# Editing a minibinder against a bacterial DUF1080 domain-containing protein

Target sequence: MGRAAGTPVPLAPVDRLELVNVRAAAVRYEGKAAIRLTEDSSKPQTPDMPLLAILAGPEVSDGSIELFVAGRLPEGASAGARGFVGLAFHVQEGGGRYQVLYLRPTNARAEDQLRRNHTTQYQALPGYPWHRLRAEQPSMFESYVDLEAGRWTKLRIELKGNTARLYVNGHPQPALIVNDLKTPDRSGRLALWIGPETVGYFAGLRVEAGK

Starting binder: MRQRYFYDVDGDLDEDELRELAERFAAIMRRRGFRVVVLDSETLGQPALPDEDGEPDMAVYPDPAEFLAIESNRLLTRREIFDAIDEALRELRR

All structures and binding outcomes here are computed, not measured.

## L76E

The binder's loop residue L76 grazes target P47. Is the L76E candidate predicted to bind more strongly than the starting binder, or more weakly?

Result: Neither; it binds about equivalently, and the edit is dropped. E76 grazes target Q45 instead, suggesting a peripheral position.

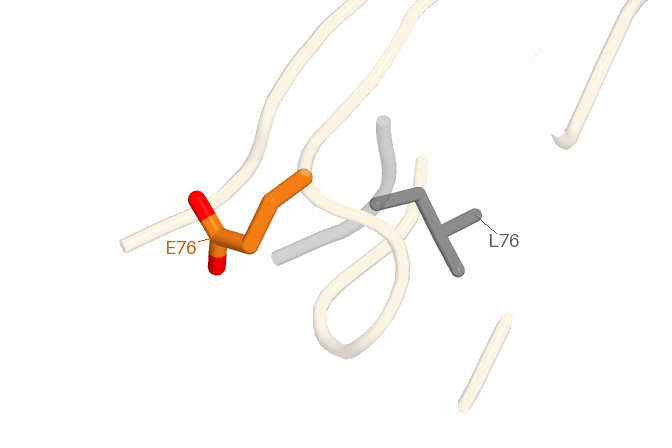
L76E, with the old side chain gray and the new one orange; target residues, blue in other close-ups, are too distant to be drawn. In every panel, a dashed line is a polar contact in that particular model; the text goes by what most predictions agree on, which may be fewer bonds.

## F6Y, D8Y and E66R

Binder F6, in strand 1, rests against target W130 and H131. Loop residue D8 forms salt bridges with target R104 and R134, hydrogen-bonds through backbone to R82 and touches W130. Binder E66, in strand 4, contacts target L114. Do these edits leave predicted binding unchanged?

Result: No, it falls sharply, and no reliable pose emerges. Losing D8's charge is a plausible cause, but this candidate cannot separate the edits.

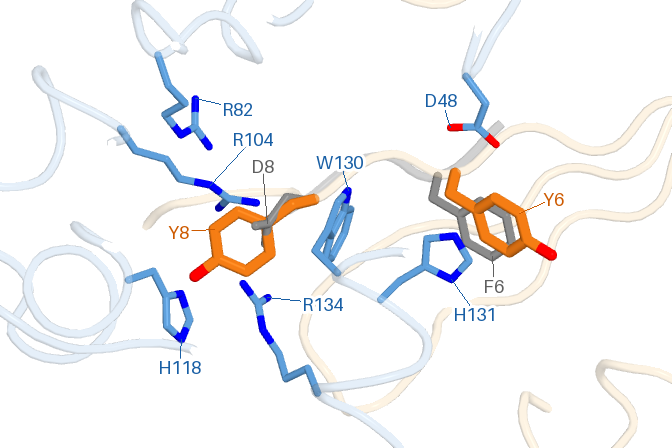
F6Y and D8Y overlaid on the parent's pose, near target R82, R104, W130, H131 and R134.

## D8Y

Binder D8, the partner of target R104 and R134, now changes alone. Does D8Y improve the modelled fit at the interface?

Result: No, predicted binding worsens greatly, with no dependable pose. This edit suffices for a collapse, probably because a bulky, neutral ring cannot replace a compact carboxylate among arginines.

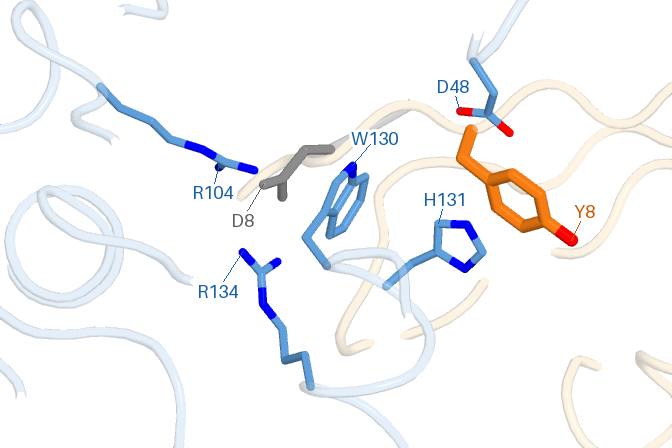
D8Y overlaid on the parent's pose, near target R104, W130 and R134.

## F6E, G11Y and D86I

Binder F6 lies against target W130 and H131, and loop residue G11 skims target D112 and L114. In helix 2, binder D86 touches target S78 and hydrogen-bonds to A79's backbone. Would predicted binding suffer from these edits?

Result: Yes, it would. E6 keeps the same neighbors, Y11 also brushes target R115, and I86 contacts A79 without the hydrogen bond. Binder D12 loses its salt bridge to R115. These lost polar contacts may contribute, as may the missing ring at position 6.

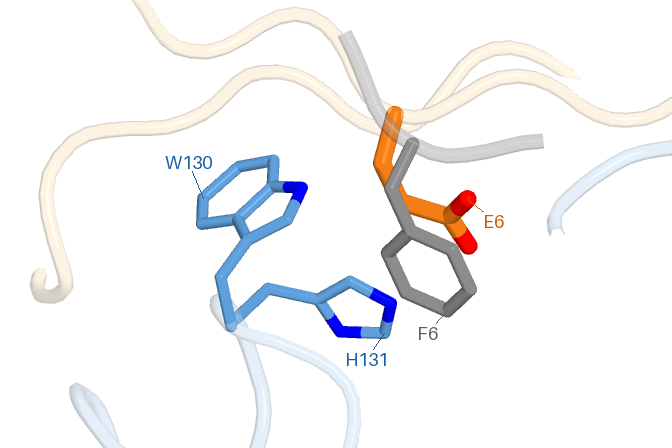
F6E beside target W130 and H131.

## F6Y

Binder F6, against target W130 and H131, changes alone. True or false: F6Y would boost predicted affinity.

Result: False; it stays about level, and the parent sequence stands. Y6 keeps both contacts, so the site appears to tolerate an added hydroxyl.

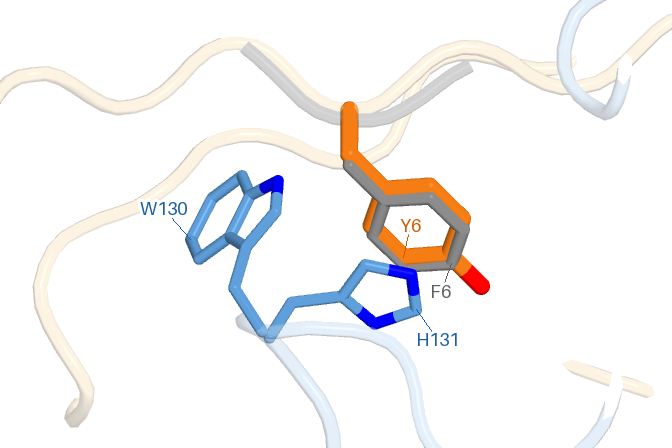
F6Y beside target W130 and H131.

## F82S

Binder F82, in helix 2, leans on target S78 and E197. Is the F82S candidate expected to be a stronger binder than the parent sequence, or a weaker one?

Result: A stronger one, and it becomes the parent sequence. S82 hardly reaches either residue, so the contacts do not explain the gain. A small polar group may suit these polar neighbors better than a large hydrophobic ring.

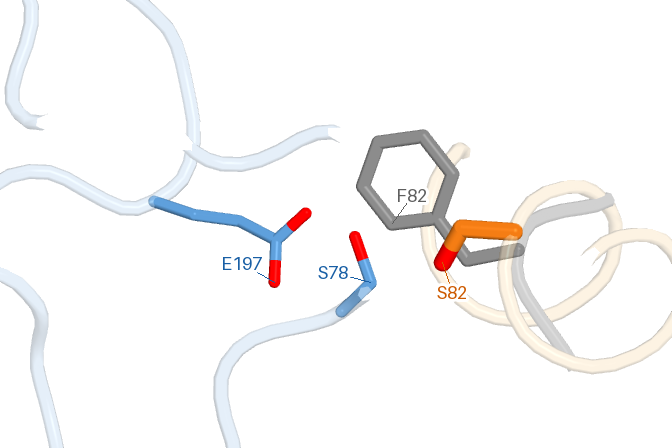
F82S beside target S78 and E197.

## Q3R and L76E

Binder Q3, in strand 1, and L76 each lightly touch target P47. Does this pair leave computed binding unchanged?

Result: No, it goes up, and both edits join the parent sequence. R3 lies against target T46 and P47, while E76 skims Q45 and T46. L76E made little difference earlier, which points toward arginine's longer reach, although Q3R is not tested alone.

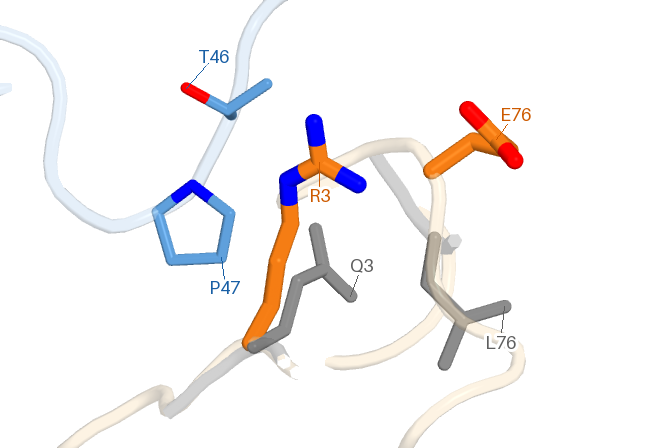
Q3R and L76E near target T46 and P47.

## D10E, E66Q and F67D

Binder loop residue D10 forms salt bridges with target R82 and R104, hydrogen bonds with N107 and H118, and a backbone hydrogen bond with R115. Binder E66 grazes target L114 and R134, while F67, in strand 4, covers W130 and H131. Do these edits improve modelled complementarity?

Result: No, predicted binding is far worse. E10 retains the polar contacts and Q66 meets target A135, but D67 has no stable partner. Binder D12 loses target R115 and sits near the like-charged D112. Lost aromatic packing and charge repulsion are plausible causes, neither isolated.

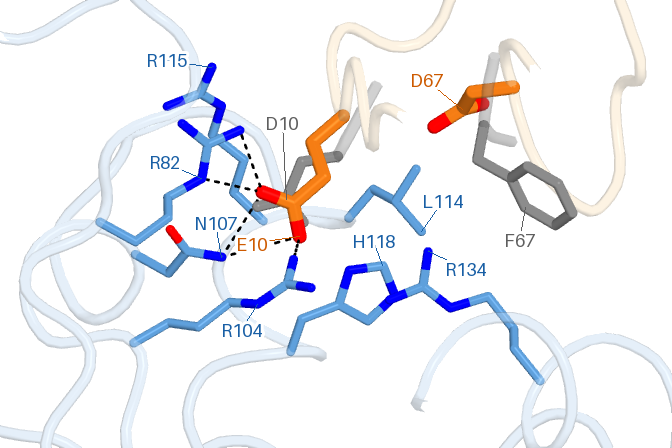
D10E and F67D with target residues including R82, R104, N107, R115 and H118.

## R3F, Y7L and E76R

Binder R3 contacts target T46 and P47, binder Y7 in strand 1 rests on target A79 and G80, and binder E76 brushes target Q45 and T46. Would these edits hurt predicted binding?

Result: Yes, severely, leaving no trustworthy pose. Leucine may cover A79 and G80 less well than a flat ring, but any of the edits could be responsible.

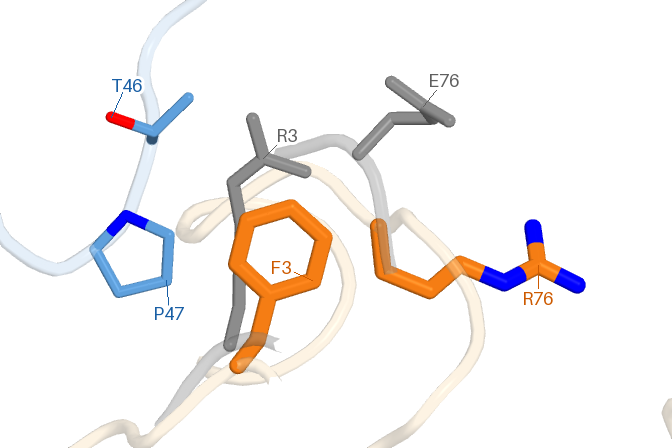
R3F and E76R overlaid on the parent's pose, near target T46 and P47.

## R3K, V9P and E42Y

Binder R3 sits against target T46 and P47. In the binder's loops, V9 skims target R82 and R115, and E42 has no lasting target contact. True or false: these edits would raise predicted affinity.

Result: True, and all three enter the parent sequence. K3 keeps P47, P9 makes a backbone hydrogen bond to target R115, and Y42 settles against H131. Binder T43 also gains contact with target A135. Proline may steady the loop between D8 and D10 while tyrosine adds packing, but the credit cannot be divided.

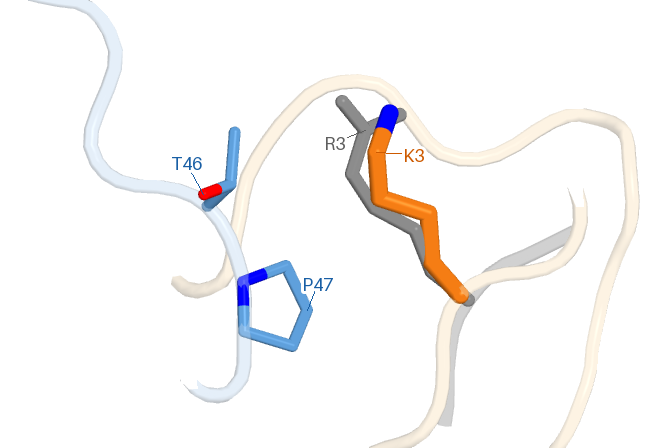
R3K beside target T46 and P47.

## Y5F, Y7F and A65V

In strand 1, binder Y5 contacts target P47, and Y7 contacts A79 and G80. Binder loop residue A65 meets target A135. Is this candidate modelled as stronger or weaker than the parent sequence?

Result: Much weaker, with no reliable pose. The tyrosine hydroxyls may matter, or valine may crowd A135; the known contacts do not settle it.

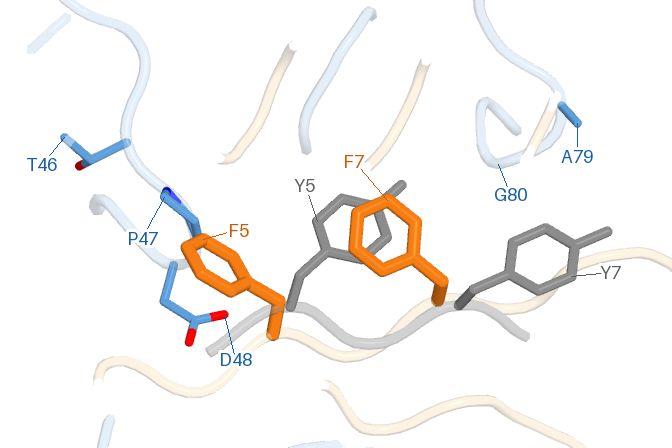
Y5F and Y7F overlaid on the parent's pose, near target P47, A79 and G80.

## R4Q, Y5L and G11A

Binder R4, in strand 1, grazes target P47 and D48. Binder Y5 rests on P47, and G11 skims target D112 and L114. Does predicted binding stay unchanged?

Result: No, it drops steeply. Q4 and L5 only brush P47, and A11 keeps glycine's light contacts. Binder P9 and D10 lose their backbone hydrogen bonds to target R115. The loop may need glycine's flexibility, and P47 may prefer a ring, though neither idea is tested separately.

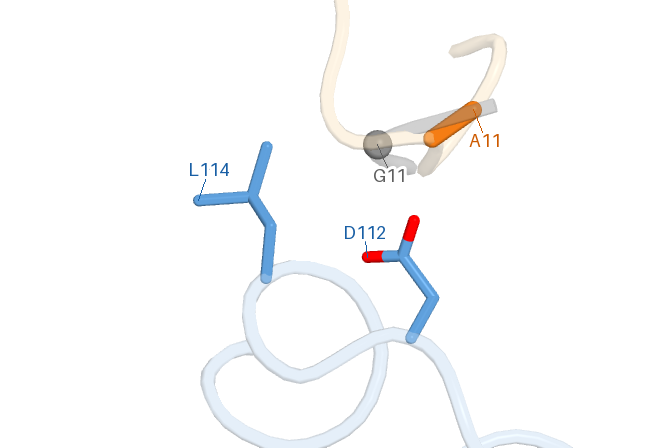
G11A beside target D112 and L114.

## D12Y and T77R

Binder D12 forms a salt bridge with target R115, and binder loop residue T77 lightly touches target Q45 and P47. Do these edits give a better computed fit?

Result: No, predicted binding worsens greatly, and the pose becomes uncertain. Tyrosine cannot form that salt bridge, a possible cause, though the bulkier R77 may also interfere.

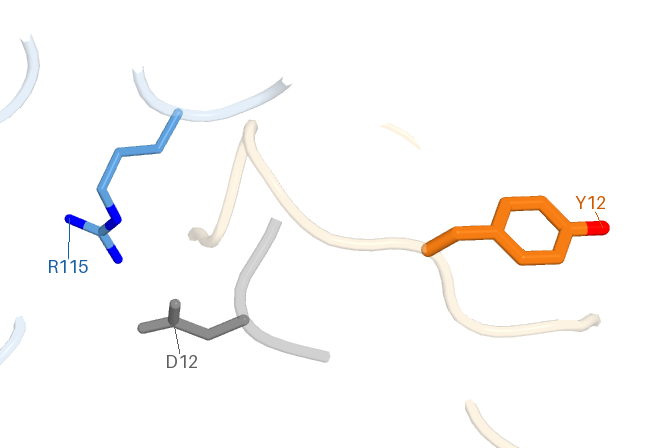
D12Y overlaid on the parent's pose, beside target R115.

## D8W and D86H

Binder D8 pairs with target R104 and R134 and also contacts R82 and W130. Binder D86 touches target S78 and hydrogen-bonds to A79's backbone. Would binding be expected to suffer?

Result: Yes, badly, with no dependable pose. As with D8Y, a large ring replaces a charge among arginines, which probably suffices; the effect of D86H is unknown.

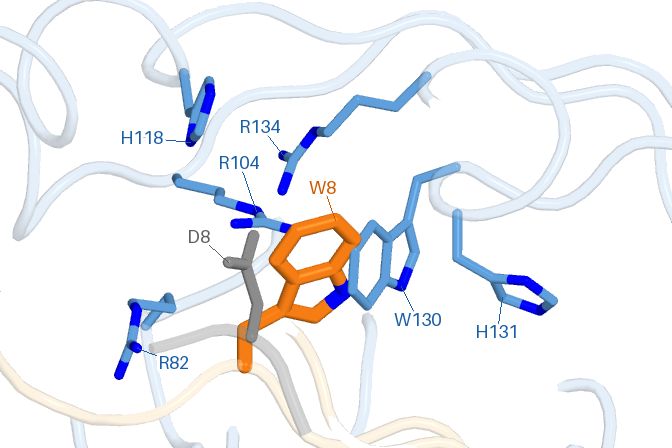
D8W overlaid on the parent's pose, near target R82, R104, W130 and R134.

## Y42F

Binder Y42 lies against target H131. True or false: Y42F would boost modelled affinity.

Result: False; it remains roughly level, and the parent sequence keeps Y42. F42 still contacts H131, so the hydroxyl seems dispensable, even though binder D10 loses its backbone hydrogen bond to target R115.

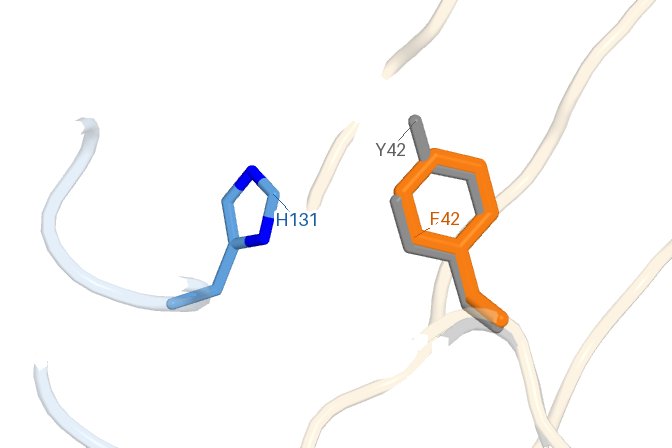
Y42F beside target H131.

## F6E and D10N

Binder F6 contacts target H131, while binder D10 pairs with target R82 and R104 and hydrogen-bonds to N107, R115 and H118. Is this candidate predicted to bind more strongly or more weakly than the parent sequence?

Result: Far more weakly, with no trustworthy pose. Asparagine has aspartate's size but cannot form its salt bridges. An earlier candidate kept a pose with F6E, which casts suspicion on D10N without isolating it.

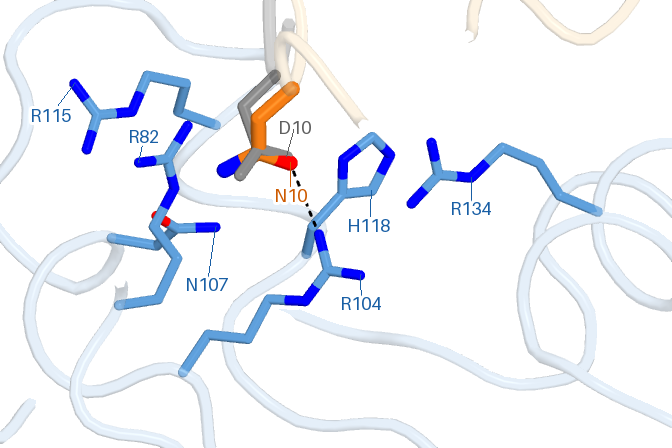
D10N overlaid on the parent's pose, near target R82, R104, N107, R115 and H118.

## What the target wants from a binder

The best design carries Q3K, V9P, E42Y, L76E and F82S relative to the start. It has a confidently modelled interface and is predicted to bind far better.

Final sequence: MRKRYFYDPDGDLDEDELRELAERFAAIMRRRGFRVVVLDSYTLGQPALPDEDGEPDMAVYPDPAEFLAIESNRLETRREISDAIDEALRELRR

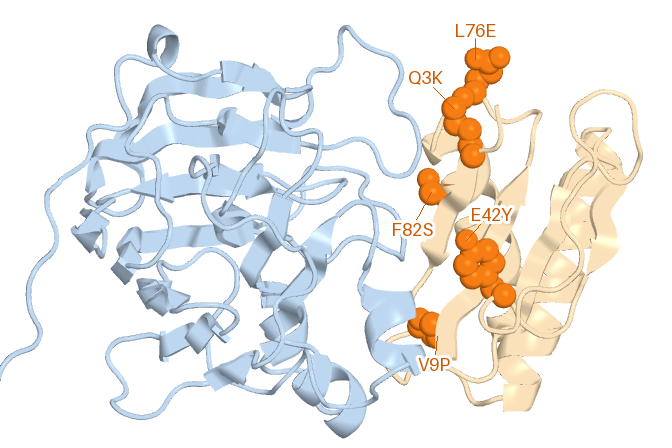
The final complex, with the target pale blue, the binder pale orange and side chains that differ from the start as orange spheres.

The predictions favor an acidic binder loop, with D8, D10 and D12 facing target R82, R104, R115 and R134. The evidence is most direct for D8. The best design shapes this loop with P9 and G11.

Around it, the predictions favor aromatic rings: binder Y5 on target P47, Y7 on A79 and G80, F67 on W130 and H131, and phenylalanine or tyrosine at positions 6 and 42 against H131. A long, basic side chain at binder position 3 appears to suit target P47, and serine is preferred over phenylalanine at binder position 82. Binder R78, never edited, keeps its salt bridge to target E39, while binder D86 hydrogen-bonds to target A79's backbone.

The predictions argue against neutralizing or enlarging the loop's aspartates, putting acids in place of the aromatic rings, and altering Y5 or Y7, although most of these warnings rest on combined edits.